# A nanobody against ribosomal protein S6 from Coccomyxa

The target is ribosomal protein S6 from Coccomyxa.

Target sequence: MPLYELFCMARPALARPDAAQLIRNIAGAVLSRDGVLTDIKSFGDRQLAYTIKRPGQRYEEAFMWQIDFAAPPSVLDNLKHLLKVDNRIIRYVFLKREPFKPLPTTYKVARQADKQLTSQQ

Starting nanobody, numbered sequentially along the chain shown: QVQLVESGGGSVQAGGSLRLSCAASGNTDNFLQLGWFRQAPGKEREGVAALNIKRGSKYYADSVKGRFTVSLDNAKNTVYLQMNSLKPEDTALYYCAALVLEPSTRGGPKELYMYWGQGTQVTVSA

Every structure here is modelled, and whether a mutation strengthens, weakens or preserves binding is a computed judgment, not a measurement.

## 1. Asparagine 52 to serine

With asparagine 52 to serine, the binder is likely a much poorer one than the best design so far, which here is the starting design. Asn52 sits in CDR2, where its side chain hydrogen-bonds to the backbone of the target's Leu31 and Gly35. The serine variant has no reliably modelled placement, so its new contacts can't be read. Serine is also polar but shorter, and may not reach both partners. The starting design stays in place.

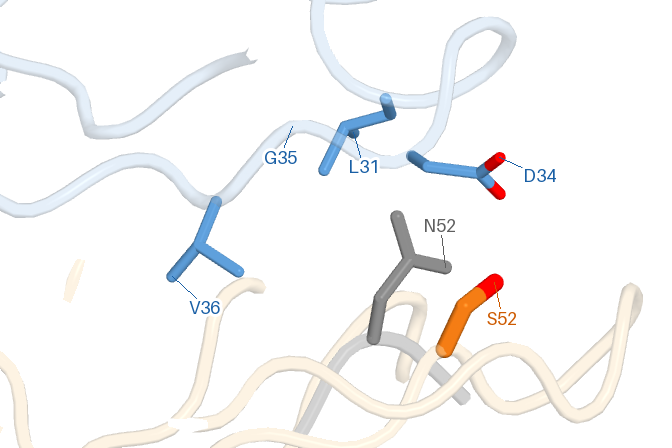
Asparagine 52 to serine, with the old side chain gray, the new one orange, and the target's Leu31, Asp34, Gly35 and Val36 blue. Each close-up shows one of several predicted models, with close polar atoms joined by dashes; the text follows the consensus of the predictions, so the two can differ.

## 2. Glutamine 33 to methionine, leucine 99 to phenylalanine, proline 109 to tryptophan, methionine 114 to leucine

Judged against the best design so far, this four-mutation variant's predicted hold on the target is looser. Gln33, in CDR1, lies against the target's Val36 and Leu37, and its side chain hydrogen-bonds to the backbone of Leu37. In CDR3, Leu99 covers the target's Leu31 and Leu37, Pro109 rests on Pro17, and Met114 has no lasting contact. The model doesn't settle on a dependable arrangement for the variant, and nothing here separates the four effects. None is carried forward.

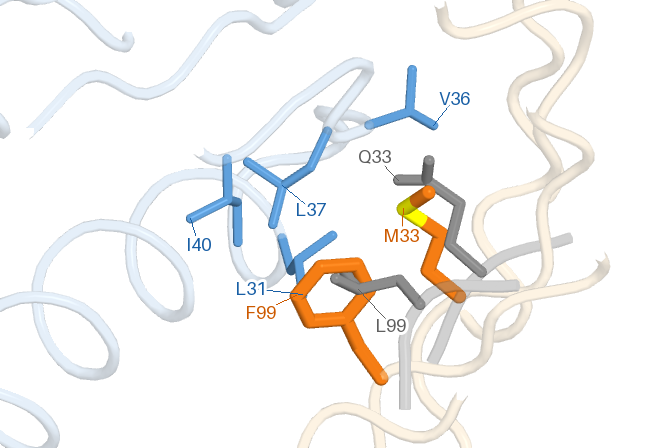
Glutamine 33 to methionine and leucine 99 to phenylalanine, near the target's Leu31, Val36, Leu37 and Ile40.

## 3. Glutamine 33 to methionine

On its own, glutamine 33 to methionine is expected to weaken the complex with the target considerably. What is at stake is Gln33's side-chain hydrogen bond to the backbone of the target's Leu37, along with its packing on Val36 and Leu37. Methionine could still offer a greasy surface, but its side chain is a poor substitute for glutamine's hydrogen bonding, which probably matters here. The variant's pose is too uncertain to show more. The starting design remains the reference.

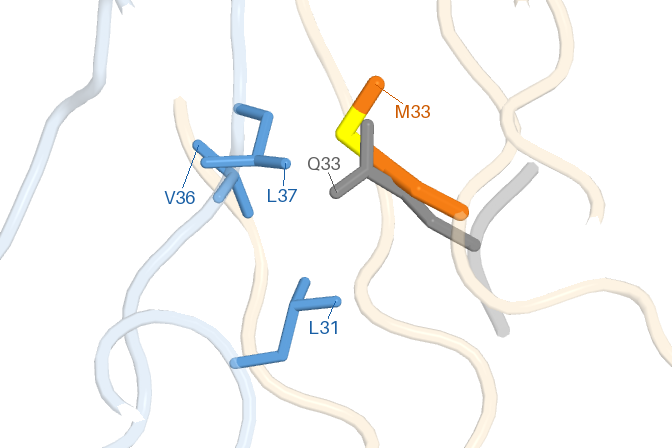
Glutamine 33 to methionine, with the target's Leu31, Val36 and Leu37.

## 4. Serine 57 to leucine

Predicted binding of the target deteriorates badly after serine 57 to leucine. Ser57 is a CDR2 residue that packs on the target's Asp34 and hydrogen-bonds through its side chain to that residue's backbone. Leucine is larger and nonpolar, so it can't replace that hydrogen bond, a likely part of the loss. No trustworthy pose emerges for the variant, and the mutation is dropped.

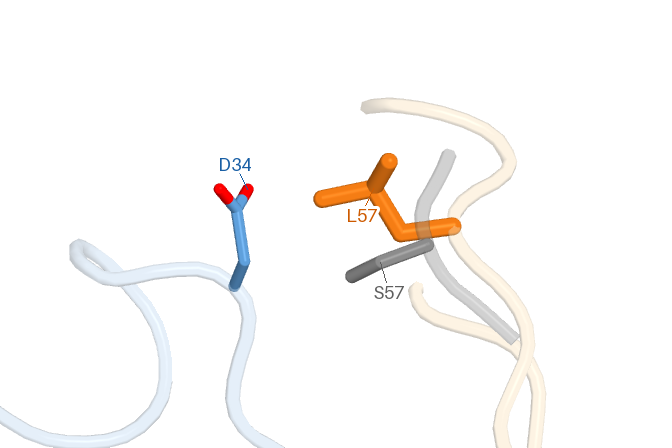
Serine 57 to leucine, laid onto the earlier design's pose, with the target's Asp34.

## 5. Serine 57 to threonine

With serine 57 to threonine, the binder is likely a poorer one than the best design so far. The same contact with the target's Asp34 is involved, but threonine keeps the hydroxyl group that leucine lacks. The extra methyl group may therefore be what fits badly beside Asp34, although the uncertain model can't confirm it. Serine stays at position 57.

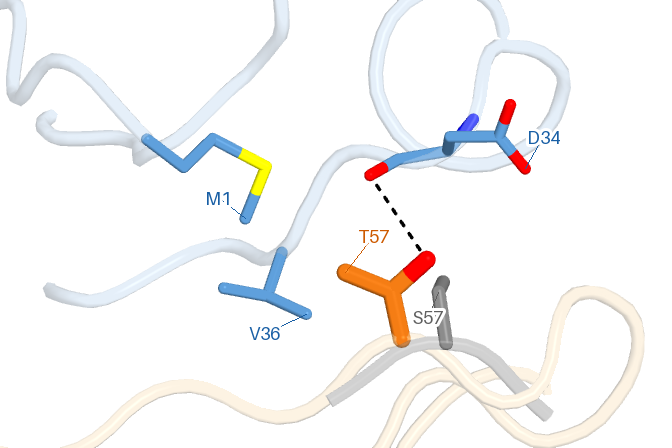
Serine 57 to threonine, with the target's Met1, Asp34 and Val36.

## 6. Lysine 58 to threonine, leucine 101 to serine, proline 109 to aspartate, glutamate 111 to aspartate

Judged against the best design so far, this variant's predicted hold on the target is much looser. Lys58, in CDR2, only grazes the target's Met1. The other three positions are in CDR3: Leu101 packs on Arg24, Pro109 on Pro17, and Glu111 forms a salt bridge with Arg16 while touching Ala20. Aspartate at 111 keeps the negative charge on a shorter side chain, which may not reach Arg16 as well. With no dependable pose and four simultaneous mutations, the blame can't be divided. All four are set aside.

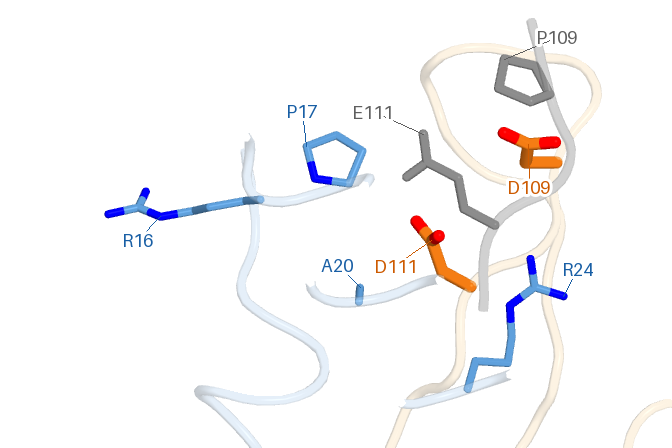
Proline 109 to aspartate and glutamate 111 to aspartate, with the target's Arg16, Pro17, Ala20 and Arg24.

## 7. Alanine 50 to glycine, asparagine 52 to phenylalanine, serine 57 to asparagine, leucine 101 to glutamate

This combination is expected to weaken the complex with the target severely. Three of its positions are in CDR2: Ala50 packs on the target's Val36, while Asn52 and Ser57 hydrogen-bond to the target's backbone, at Leu31 and Gly35 and at Asp34 respectively. Leu101, in CDR3, packs on Arg24. Phenylalanine at 52 has no side-chain group to replace asparagine's hydrogen bonds, a plausible contributor. The variant's placement is unresolved, so the individual effects are too. The starting design is kept.

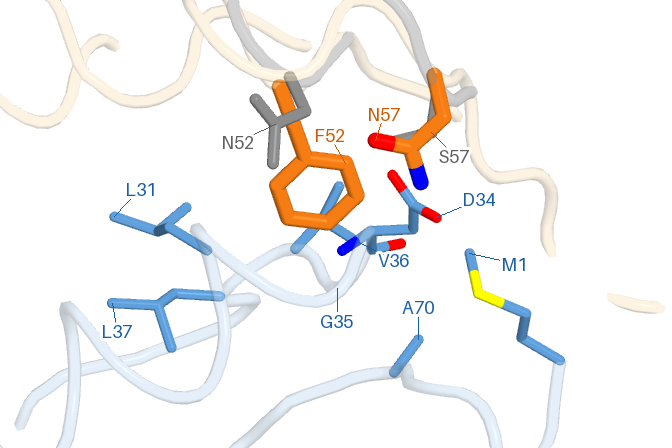
Asparagine 52 to phenylalanine and serine 57 to asparagine, laid onto the earlier design's pose, near target residues including Leu31, Asp34, Gly35 and Val36.

## 8. Arginine 55 to aspartate

Predicted binding of the target deteriorates sharply after arginine 55 to aspartate. Arg55, in CDR2, forms a salt bridge with the target's Asp34 and also packs on Ser32. Aspartate reverses the charge, likely replacing attraction to Asp34 with repulsion. The model finds no convincing pose for the variant, and arginine is retained.

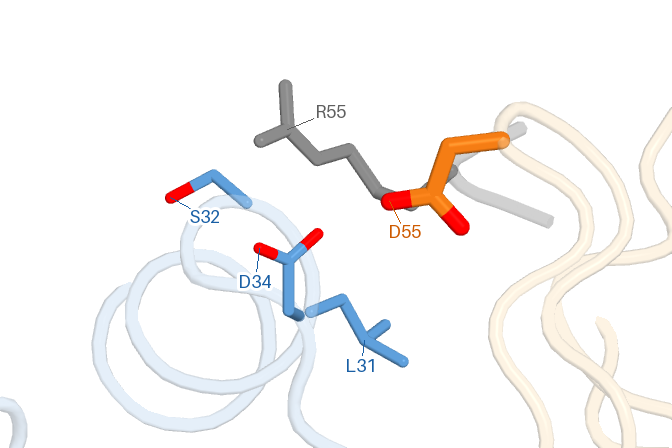
Arginine 55 to aspartate, laid onto the earlier design's pose, with the target's Leu31, Ser32 and Asp34.

## 9. Arginine 55 to serine

With arginine 55 to serine, the binder is likely a much poorer one than the best design so far. Serine is neutral, so it brings no repulsion toward the target's Asp34, but it can't form the salt bridge either. Losing the positive charge alone may therefore be costly. Once more the pose is unreliable, and Arg55 stays.

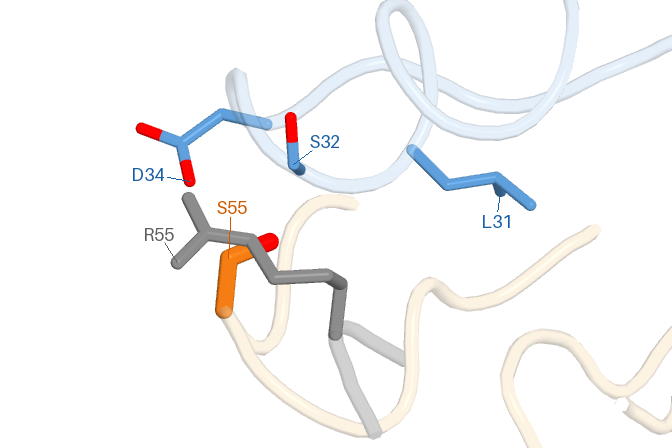
Arginine 55 to serine, with the target's Leu31, Ser32 and Asp34.

## 10. Asparagine 52 to valine, leucine 99 to arginine, proline 109 to lysine, tyrosine 113 to phenylalanine

Judged against the best design so far, this variant's predicted hold on the target is far looser. Before the change, Asn52 hydrogen-bonds to the backbone of the target's Leu31 and Gly35, Leu99 packs on Leu31 and Leu37, Pro109 packs on Pro17, and Tyr113 lightly touches Arg16. Arginine at 99 would put a charge where leucine met two greasy side chains, a likely mismatch. The variant has no well-defined pose, and its mutations can't be judged separately. None is adopted.

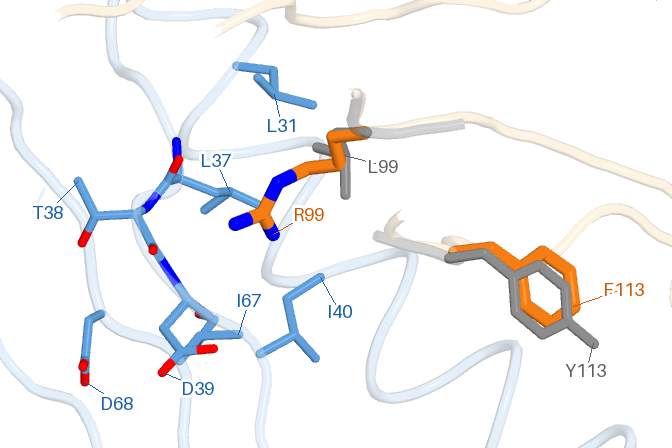
Leucine 99 to arginine and tyrosine 113 to phenylalanine, laid onto the earlier design's pose, near target residues including Leu31, Leu37, Thr38 and Ile40.

## 11. Methionine 114 to phenylalanine

Methionine 114 to phenylalanine is expected to strengthen the complex with the target greatly. Met114, near the end of CDR3, has no steady target contact. Phe114 packs on Leu37, Thr38, Asp39 and Ile40, along one of the target's strands. Elsewhere, the binder's Glu44 gains a salt bridge with the target's Arg97, and Tyr59 gains Met1 but loses Thr38, while Leu112 loses Ile23. The broad aromatic ring probably suits this partly greasy strand. The phenylalanine variant becomes the best design so far.

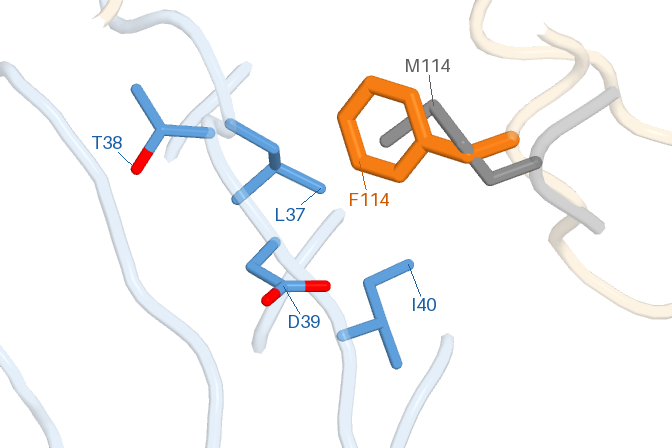
Methionine 114 to phenylalanine, with the target's Leu37, Thr38, Asp39 and Ile40.

## 12. Glutamine 33 to methionine, with Phe114 present

Predicted binding of the target deteriorates badly after glutamine 33 to methionine in this new background. Gln33 now packs on the target's Val36 and keeps its side-chain hydrogen bond to the backbone of Leu37. Methionine again puts that polar contact at risk, and Phe114 doesn't appear to compensate. The variant's own contacts remain unclear. The design with Phe114 and Gln33 is retained.

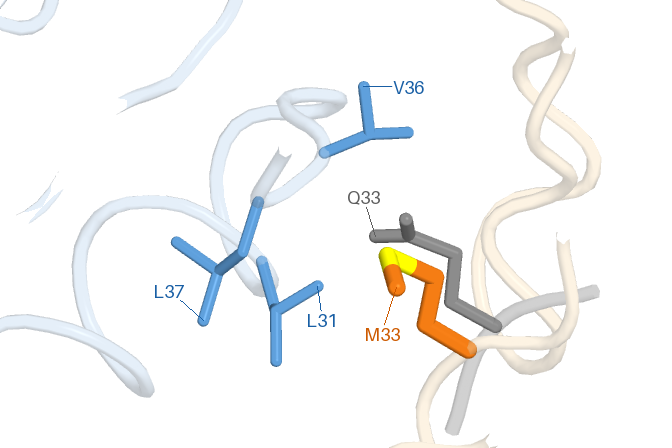
Glutamine 33 to methionine, with the target's Leu31, Val36 and Leu37.

## 13. Glycine 107 to tyrosine

With glycine 107 to tyrosine, the binder is likely a better one than the best design so far. Gly107 is in CDR3 and has no steady target contact, and neither does the new tyrosine. The visible change is at the binder's Pro109, which now also packs on the target's Arg16 and Ala20. Those contacts may help, but they don't explain how the tyrosine brings them about. The mutation is carried forward alongside Phe114.

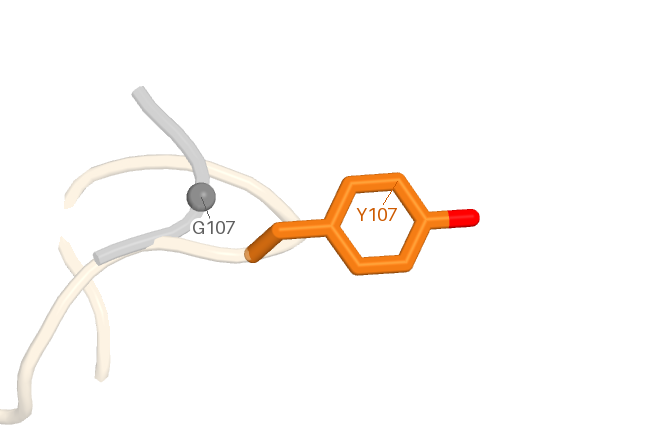
Glycine 107 to tyrosine, with no target residue close enough to be drawn.

## 14. Leucine 32 to aspartate, alanine 50 to glycine, leucine 101 to methionine, leucine 112 to isoleucine

Judged against the best design so far, this variant's predicted hold on the target is much looser, even though its pose can be read. Asp32, in CDR1, still packs on the target's Leu31, but a charged group is probably a poor match for that greasy side chain. Gly50 only skims Val36, where alanine packed. In CDR3, Met101 extends from Arg24 to Ala27, Gly28 and Leu31, and Ile112 adds Ile23 and Arg24 to Ile40. Meanwhile, Tyr59 loses Met1 and Leu3, and Leu99 loses Leu31. More contacts in one place don't rescue the whole, and the mutations can't be ranked by harm. None is kept.

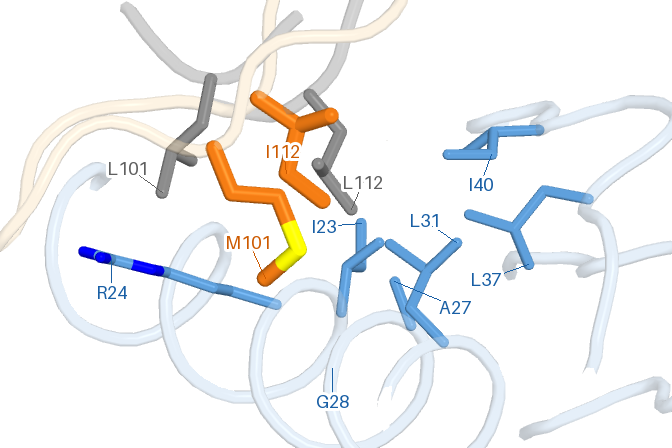
Leucine 101 to methionine and leucine 112 to isoleucine, near target residues including Ile23, Arg24, Ala27, Leu31 and Ile40.

## 15. Leucine 99 to valine

Leucine 99 to valine is expected to weaken the complex with the target severely. Leu99 packs on the target's Leu31 and Leu37, whereas Val99 just brushes Leu31. Valine is equally nonpolar but smaller, so it probably fills this greasy spot poorly. The losses spread: Ala50 no longer packs on Val36, Ser57 on Asp34, or Tyr59 on Leu3, though Gln33 gains Leu31. Leucine stays at 99.

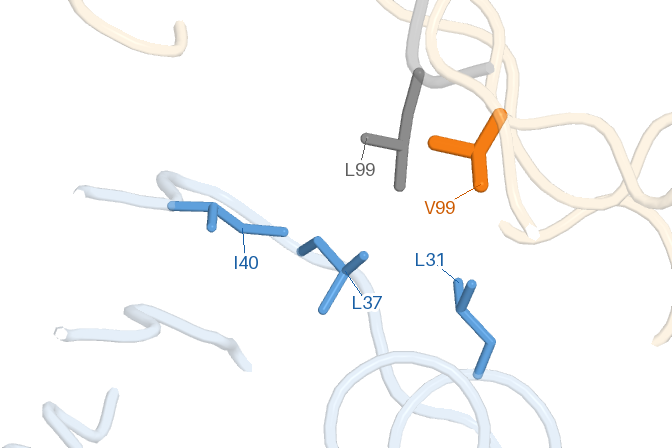
Leucine 99 to valine, with the target's Leu31, Leu37 and Ile40.

## 16. Serine 104 to asparagine, proline 109 to alanine, lysine 110 to arginine, tyrosine 113 to threonine

Predicted binding of the target improves after these four CDR3 mutations. The contacts are mixed. Ser104's hydrogen bond with the target's Arg16 gives way to a faint touch from Asn104, Ala109 keeps Arg16 and Pro17 but loses Ala20, and Thr113 loses Tyr113's light contact with Arg16. Arg110 keeps the backbone hydrogen bond to Arg24 and now packs on it, despite the like charges. Tyr107 gains packing on Arg16, while Glu111 loses Ala20. These changes don't show which mutation helps, so the credit belongs to the set, which is carried forward whole.

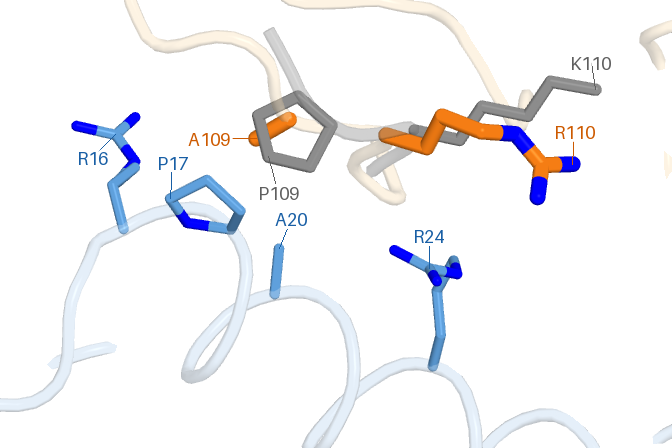
Proline 109 to alanine and lysine 110 to arginine, with the target's Arg16, Pro17, Ala20 and Arg24.

## 17. Alanine 50 to tryptophan, asparagine 52 to threonine, serine 57 to tyrosine, phenylalanine 114 to histidine

With these four mutations, the binder is likely a far poorer one than the best design so far. They touch Ala50's packing on the target's Val36, the side-chain hydrogen bonds of Asn52 and Ser57 to the target's backbone, and Phe114's packing from Leu37 to Ile40. Tryptophan is much bulkier than alanine and may not fit against Val36. The pose is unreliable and the four effects are entangled. The previous best stands.

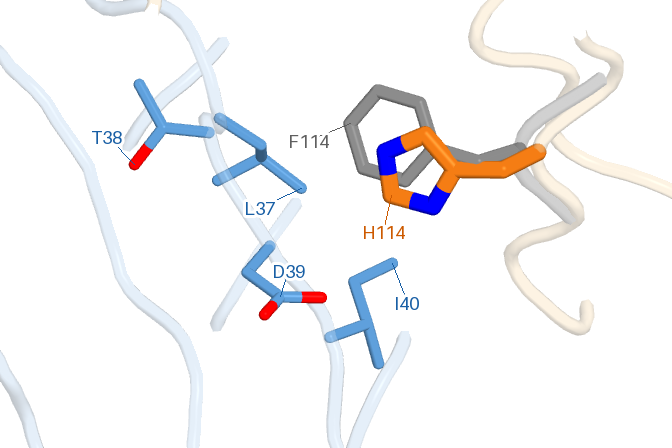
Phenylalanine 114 to histidine, laid onto the earlier design's pose, with the target's Leu37, Thr38, Asp39 and Ile40.

## The final design

The overall best is the variant from section 16, predicted to bind far better than the starting design. It carries Asn104, Tyr107, Ala109, Arg110, Thr113 and Phe114.

Final nanobody: QVQLVESGGGSVQAGGSLRLSCAASGNTDNFLQLGWFRQAPGKEREGVAALNIKRGSKYYADSVKGRFTVSLDNAKNTVYLQMNSLKPEDTALYYCAALVLEPNTRYGARELTFYWGQGTQVTVSA

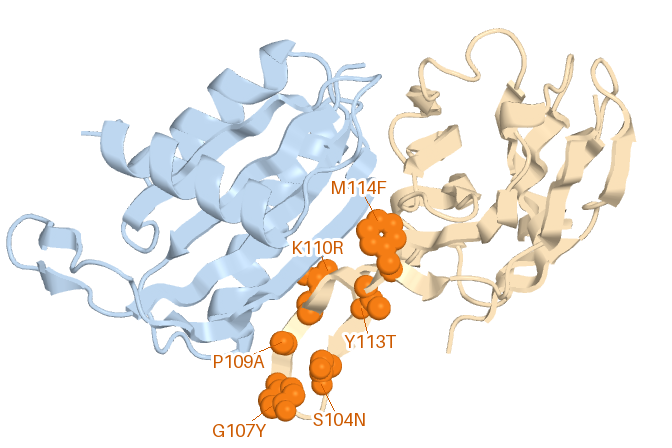
The whole final complex, with the target pale blue, the binder pale orange, and the side chains that differ from the start shown as orange spheres.

## What this target wants from a binder

The predictions favor a polar, closely fitted CDR2 against the target's Leu31 to Gly35 stretch. Position 55 needs a positive charge for Asp34, since both the neutral and the negative replacement lose heavily. Position 57 favors a small serine: leucine and threonine each lose on their own. Asparagine suits 52, where even serine falls well short. In CDR1, glutamine at 33 is favored over methionine in both backgrounds tested.

CDR3 supplies the greasy contacts. Leucine at 99 suits the target's Leu31 and Leu37, and trimming it to valine is costly. Phenylalanine at 114 covers the strand from Leu37 to Ile40 and brings the clearest single gain. Tyrosine at 107 also helps, for reasons the contacts leave open.

Other lessons are softer, because the mutations came in groups. Small alanine at 50, leucine at 32 and 101, and glutamate at 111 facing Arg16 all look worth keeping, but none was tested alone. The gain from changing 104, 109, 110 and 113 likewise belongs to the group.

What to avoid, on these predictions, is removing the positive charge at 55, giving up the side-chain hydrogen bonds at 33 and 52, enlarging 57, or shrinking 99.